Our target is a bacterial AMMECR1 domain-containing protein. Its site combines a strand available for backbone pairing, a hydrophobic patch built around two tryptophans, and several charged side chains.

Target sequence: MAEAVGTGPAAYLDESQRKSLLGIARRALEGYVGAGKIPSGEEPQGKLAAPGAAFVTLTKKGRLRGCIGYTEAVAPLYKVVQECAVAAATEDPRFPPVSPMELPSLRVEISVLTPLFPIRPEEVEVGRHGLMVAQGRMRGLLLPQVPVEWGWDRETFLDQACVKAGLPPAAWRHGATLRAFTAEVFAEE

We start from this 64-residue minibinder: MVRFYMEDEETGLAIPFDFEEEEIERLINADEETIRRVFREKTGRDSKEALRSFIAFLRARRKQ

This is the structural model for those sequences.
């Protein structure tokens, strides 16, 4: 029996949804850079319309050209991607705004943050999980690449997620709410 | 390069800022005023919340 495409860990978005979201990002990017307007009339359904968080990365000839994200899952995912695509092109302080002439040479990559799920501290994997720590009104979120880039082990990552929330480092040992997420990365061909 | 993500207060967007490894190595043991100056120069921002987080990242990396 042949293994089905996409039989890896339970992916949040399927291939059709990923392709649709890339198209939405591309149209927003080209509309705004070319004419100052994000196209109206995108009407995706399901997960693309549900609250979501994402980063959009633009590369040009294999090199970073812009990268902006939004980490709070309160607006529809497709709108987050539209806004982040435009911001990556025009508001990344590391680069000048993208010109219309650059558009054909850009490659769009999207990193979608999955919904939060409960996790025990011993289950946290550096390099795979992002963390969200909450207690009362205090909240803090760290992306999965952060502990890798900053050279942190698991307990340091947990400590720093608590600090990010405004809590003592050891709060994760003493009843702070701990949730995790992952990032799903896909790009234009 | 070592990347720090800062939320823009007006838009809520997460904006990455890249630091050279050598820059981070110098900042790990620097006093807070030096860190604040470098952070402001790099980011163009004077956010107390973001600076606090950045200092905490540096101190945690020193421990590792």
């Amino acid at each position: 029996m042949a293994e089905a495409v996409g039989t890896g860990p339970a992916a949040y978005l399927d291939e059709s949804q990923r392709k649709s979201l890339l198209g939405i990002a591309r149209r927003a990017l080209e509309g705004y850079v070319g004419a100052g307007k994000i196209p109206s009339g995108e009407e995706p359904q399901g997960k693309l319309a549900a609250p979501g968080a994402a980063f959009v990365t633009l590369t040009k000839k294999g090199r970073l050209r812009g990268c902006i994200g939004y980490t709070e899952a309160v607006a529809p995912l497709y709108k987050v991607v539209q806004e982040c695509a435009v911001a990556a092109a025009t508001e990344d302080p590391r680069f000048p705004p993208v010109s219309p002439m650059e558009l054909p040479s850009l490659r769009v990559e999207i990193s979608v943050l999955t919904p939060l799920f409960p996790i025990r501290p011993e289950e946290v994997e550096v390099g795979r999980h992002g963390l969200m720590v909450a207690q009362g009104r205090m909240r803090g979120l760290l992306l999965p690449q952060v502990p890798v880039e900053w050279g942190w082990d698991r307990e340091t990552f947990l400590d720093q997620a608590c600090v990010k929330a405004g809590l003592p480092p050891a709060a994760w040992r003493h009843g702070a709410t701990l949730r995790a997420f992952t990032a799903e990365v896909f790009a234009e061909e | 390069m070592v990347r720090f993500y800062m939320e823009d207060e007006e838009t809520g967007l997460a904006i990455p800022f890249d630091f050279e490894e050598e820059e981070i190595e110098r900042l790990i043991n620097a006093d807070e005023e030096t860190i604040r100056r470098v952070f402001r120069e790099k980011t163009g921002r004077d956010s107390k919340e973001a600076l606090r987080s950045f200092i905490a990242f540096l101190r945690a990396r020193r421990k590792q």

Every structure and binding outcome here comes from computation, not experiment.

In the starting model, the binder's second strand pairs with target Gly69, while its first strand and third helix gather around target Trp150. We compare each step with the current lead, the best design so far.

## Step 1: Phe57Arg + Arg61Gln

Bearing Phe57Arg + Arg61Gln in its third helix, the binder is predicted to bind far less strongly. In the lead, Phe57 nestles against target Leu142, Val146, Trp150 and Trp152, and Arg61 hydrogen-bonds to the backbone of target Glu149. The variant cannot be placed reliably. A charge in that greasy patch is a plausible cause, though we cannot separate the mutations.

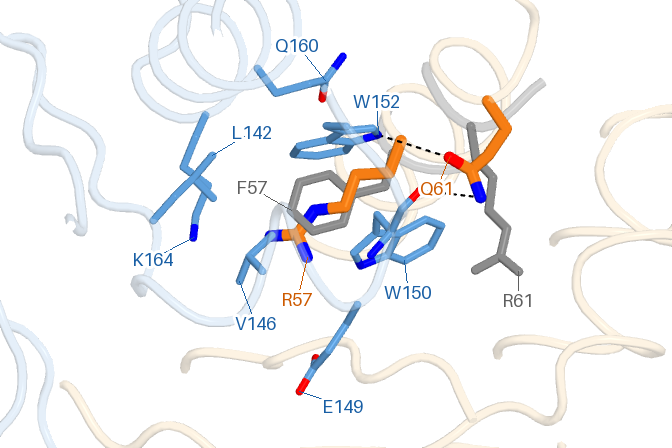
Phe57Arg + Arg61Gln near target Glu149, Trp150 and Trp152, with old side chains gray, new ones orange and target residues blue. Throughout, dashed lines are the polar contacts of just the one model drawn; the text goes by what most predictions agree on, which may be fewer bonds.

## Step 2: Ala14Val

Predicted affinity after Ala14Val stands above that of the current lead. This second-strand residue keeps its backbone hydrogen bond to target Gly69 and its contact with target Phe55, and now also rests against Gly69. Valine suits strands and probably fills the space better. Although binder Phe17 leaves target Pro93 and binder Asp18 loses its salt bridge to target Arg94, we carry Val14 forward.

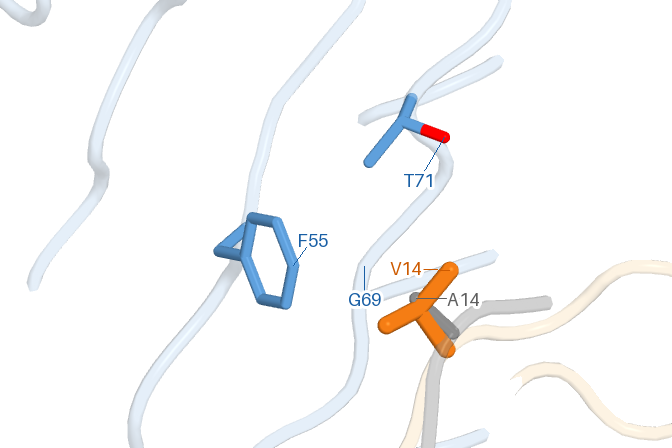
Ala14Val beside target Phe55, Gly69 and Thr71.

## Step 3: Phe57Leu

The Phe57Leu variant is expected to bind much worse. Leucine still meets both target tryptophans but misses Leu142 and Val146, and binder Phe4 loses target Trp150. A new hydrogen bond from binder Arg52 to the backbone of target Val163 apparently cannot compensate.

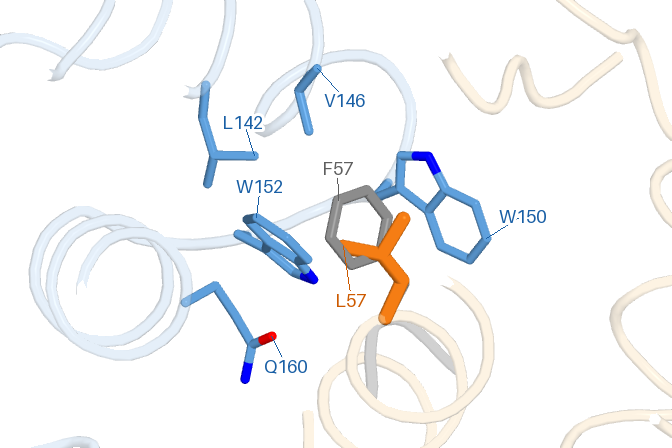
Phe57Leu among target Leu142, Val146, Trp150 and Trp152.

## Step 4: Val2Ile

Val2Ile makes for an essentially unchanged binder in the prediction. Either side chain leans from the first strand onto target Trp150, as befits a conservative swap. Binder Phe17 regains target Pro93 and binder Arg61 bonds to the Trp150 backbone, without evident benefit. The lead stays.

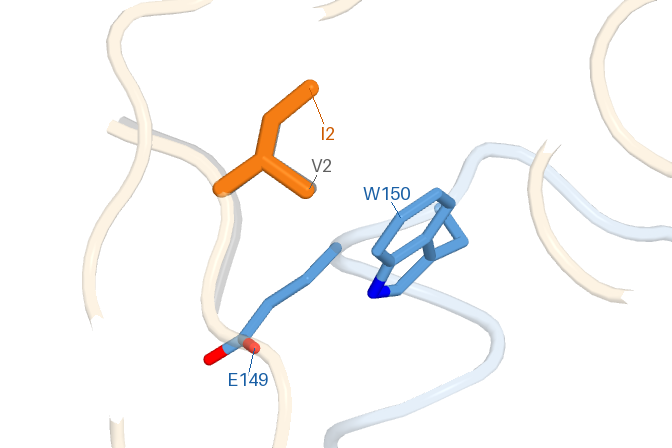
Val2Ile beside target Glu149 and Trp150.

## Step 5: Leu58Phe + Ala60Gln

With Leu58Phe + Ala60Gln, modelled binding is far looser than the current lead's. Both positions lie in the third helix, where Leu58 touches target Trp150, and Ala60 meets target Trp152 and Gln160. Larger residues may crowd this face, but we have no trustworthy arrangement of the complex to check.

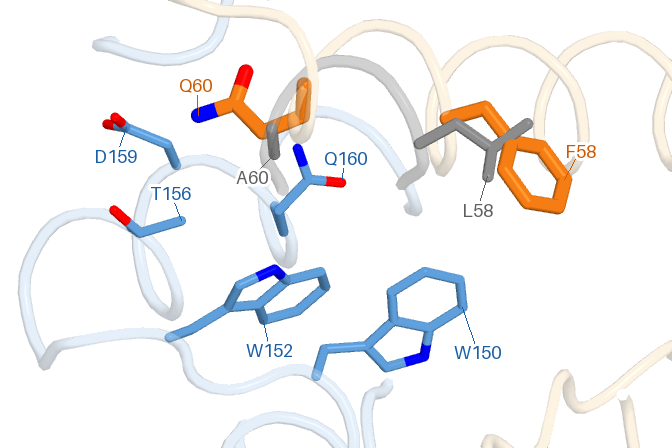
Leu58Phe + Ala60Gln near target Trp150, Trp152 and Gln160.

## Step 6: Arg61Met

The computed effect of Arg61Met on binding is detrimental. Methionine preserves the contact with target Trp150 but cannot donate a hydrogen bond to the Glu149 backbone. That suggests arginine's polar tip matters along with its hydrocarbon stem.

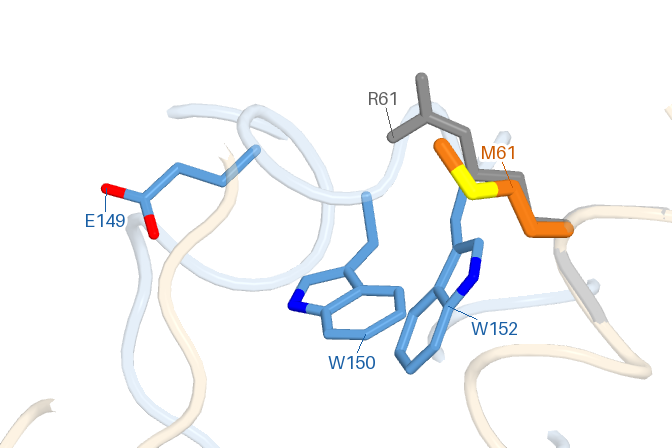
Arg61Met beside target Glu149, Trp150 and Trp152.

## Step 7: Phe57Met

Carrying Phe57Met, the binder holds the target with about the same predicted strength, so the lead stays. Methionine keeps both target tryptophans and gives up Leu142 and Val146, while binder Phe4 loses target Trp150. Notice that leucine has the same losses, so these contacts cannot explain the difference. Perhaps flexible methionine fits where branched leucine does not.

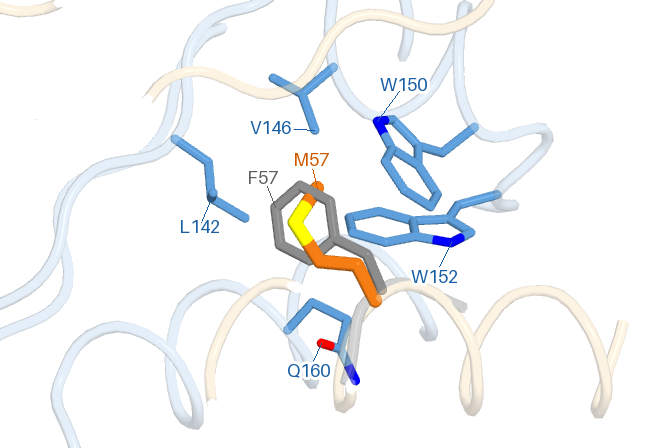
Phe57Met among target Leu142, Val146, Trp150 and Trp152.

## Step 8: Val2Gln

After Val2Gln, computed affinity falls far below that of the current lead. Glutamine still reaches target Trp150, but binder Phe4 and Leu58 no longer do, and binder Arg61 loses its bond to target Glu149. A polar residue here may unsettle the whole hydrophobic cluster.

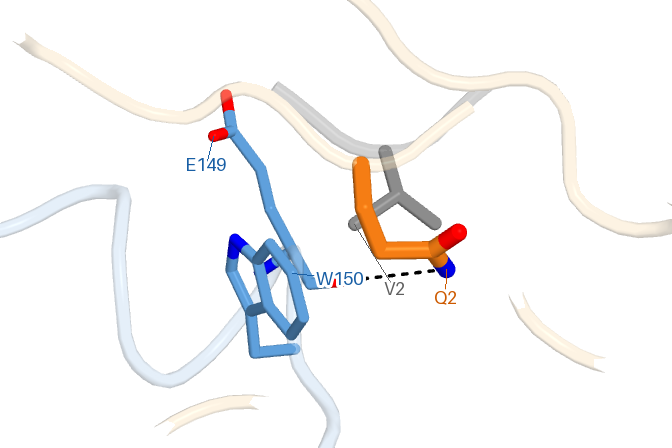
Val2Gln beside target Glu149 and Trp150.

## Step 9: Arg3Trp + Phe17Ile

The Arg3Trp + Phe17Ile variant binds much worse, according to the prediction. On the first strand, tryptophan retains the backbone bond to target Trp150 and adds contacts with target Leu64 and Glu149. On the second, Phe17 lies against target Arg94 in the lead, whereas isoleucine finds no lasting partner. Binder Asp18 recovers its salt bridge to Arg94, apparently to little avail. Either mutation could be responsible.

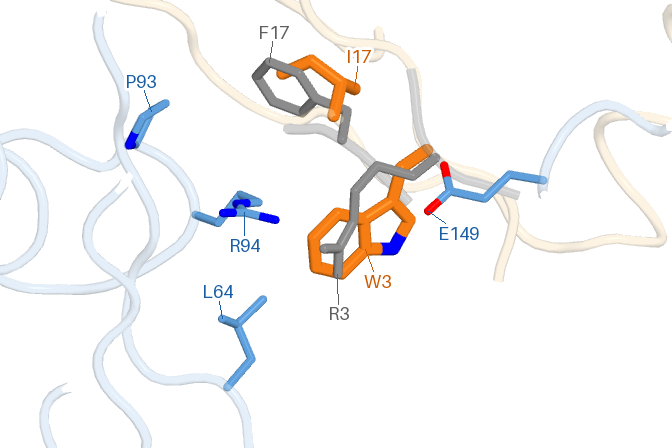
Arg3Trp + Phe17Ile with target Leu64, Pro93, Arg94 and Glu149.

## Step 10: Pro16Gln + Leu58Phe

Pro16Gln + Leu58Phe makes for a far poorer predicted binder. In the lead, second-strand Pro16 sits against target Cys67 and bonds through its backbone to target Arg94, while Leu58 meets target Trp150. The variant's placement is uncertain. Leu58Phe again accompanies a large drop, but without a test of it alone we cannot assign blame.

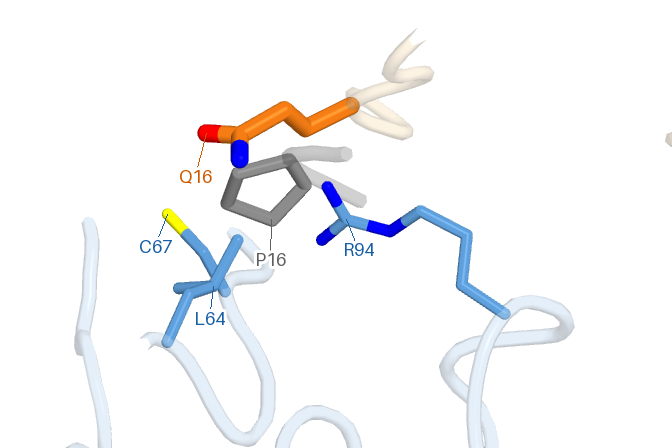
Pro16Gln near target Leu64, Cys67 and Arg94.

## Step 11: Pro16Lys + Gln64Ser

With Pro16Lys + Gln64Ser, binding is expected to be much looser. The mutations remove the proline ring beside target Cys67 and shorten the binder's terminal glutamine, which touches target Trp152 and bonds to the backbones of Gly151 and Asp153. No dependable complex emerges, so lost rigidity and lost reach are only possible explanations.

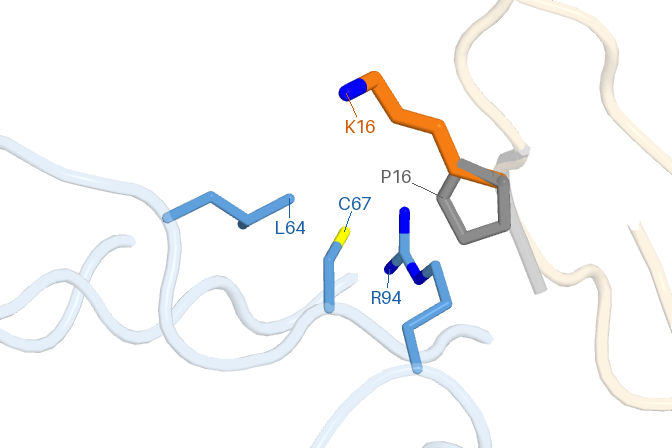
Pro16Lys, laid onto the earlier design's pose, near target Leu64, Cys67 and Arg94.

## Step 12: Asp18Glu

The predicted effect of Asp18Glu on binding is favorable. Both acids only graze target Leu64 and Arg94 from the second strand, so local contacts do not explain it. Elsewhere, binder Val2 gains a contact and binder Arg3 a salt bridge with target Glu149, while binder Gln64 slips off target Trp152. The benefit may be indirect, and Glu18 joins the lead.

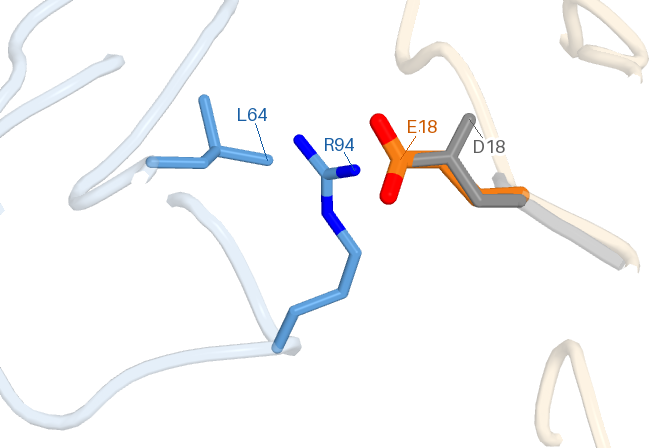
Asp18Glu near target Leu64 and Arg94.

## Step 13: Arg3Glu

Bearing Arg3Glu, the binder is modelled to bind far less strongly. The lead's Arg3 makes backbone hydrogen bonds with target Glu149 and Trp150, plus that salt bridge. Reversing its charge probably turns attraction to Glu149 into repulsion, though the variant's position is too uncertain to confirm this.

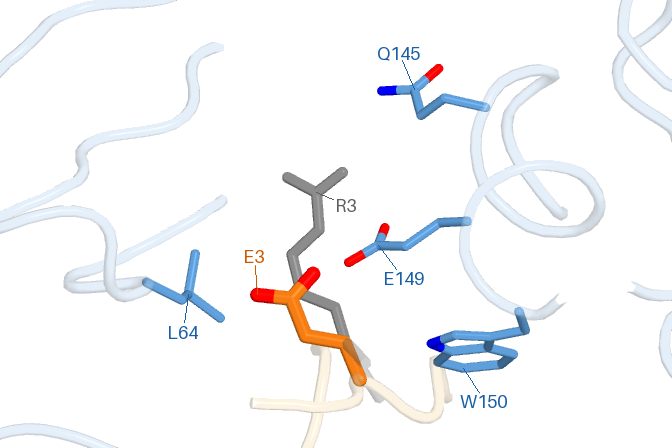
Arg3Glu near target Gln145, Glu149 and Trp150.

## Step 14: Val2Ile + Leu13Arg

Predicted affinity after Val2Ile + Leu13Arg rises above that of the current lead. On the second strand, leucine touches only target Ile68. Arginine keeps that contact, adds Tyr70, and forms salt bridges with target Glu83 and Glu91. Binder Arg61 and Gln64 also gain hydrogen bonds, while Val14 eases off target Gly69 but keeps its backbone bond.

Ile2 retains valine's partners and was neutral alone in an earlier lead, so arginine is the likelier contributor, though untested by itself. We keep both mutations.

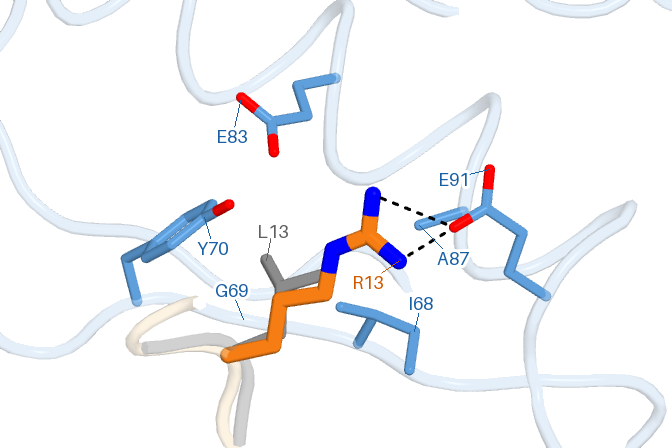
Leu13Arg among target Ile68, Tyr70, Glu83 and Glu91.

## Step 15: Arg61Lys

The Arg61Lys variant is predicted to bind about equally well. Lysine loses the bond to target Glu149 but still lies along Trp150 and bonds to its backbone. Recall methionine: the comparison suggests that a positive, hydrogen-donating tip is what counts. Arginine stays in the lead.

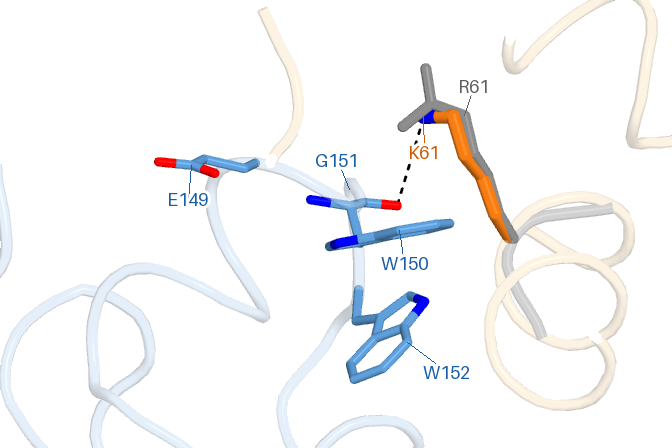
Arg61Lys beside target Glu149, Trp150 and Trp152.

## Step 16: Glu18Ser

Glu18Ser makes for a much worse binder in the computation. Glutamate only skims target Leu64 and Arg94, yet with serine the binder finds no convincing placement. Direct contacts do not explain this, but longer-range attraction to Arg94, which either acid could supply, may matter.

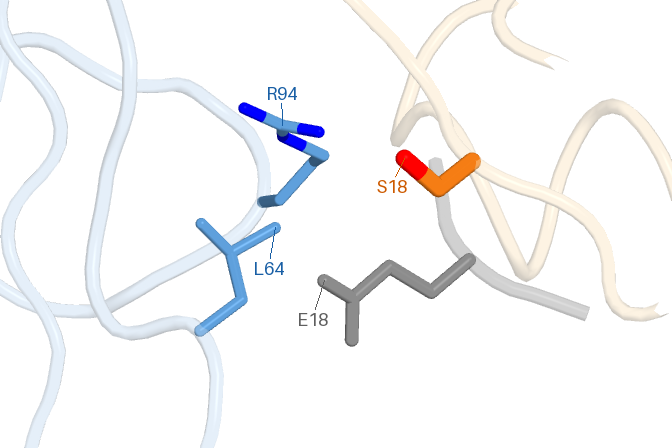
Glu18Ser near target Leu64 and Arg94.

## The resulting design

The best design comes from step 14 and carries Val2Ile + Leu13Arg + Ala14Val + Asp18Glu. Its interface is confidently modelled, and its predicted binding is far better than the starting design's.

Final sequence: MIRFYMEDEETGRVIPFEFEEEEIERLINADEETIRRVFREKTGRDSKEALRSFIAFLRARRKQ

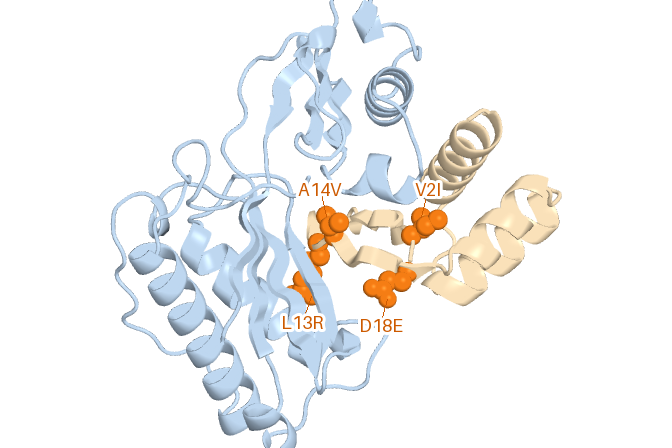
The final complex, with the target pale blue, the binder pale orange and side chains that differ from the start as orange spheres.

So what does this target want? The predictions favor a hydrophobic collar around target Trp150, including valine or isoleucine at binder position 2 and phenylalanine or methionine at 57, with arginine or lysine at 61 reaching the target backbone. Binder Phe4, Ile24, Phe54 and Leu58 complete the collar, and Tyr5 and Ile15 cover other parts of the site, though none is tested alone.

Along the binder's strands, the predictions favor valine at 14 and complementary charges: arginine at 3 facing target Glu149, probably arginine at 13 facing target Glu83 and Glu91, and glutamate at 18 near target Arg94.

They disfavor glutamine at 2, glutamate at 3, serine at 18, leucine at 57 and methionine at 61. On the weaker evidence of paired mutations, they also favor leaving binder Pro16, Phe17, Leu58, Ala60 and Gln64 in place, and keeping charge out of position 57.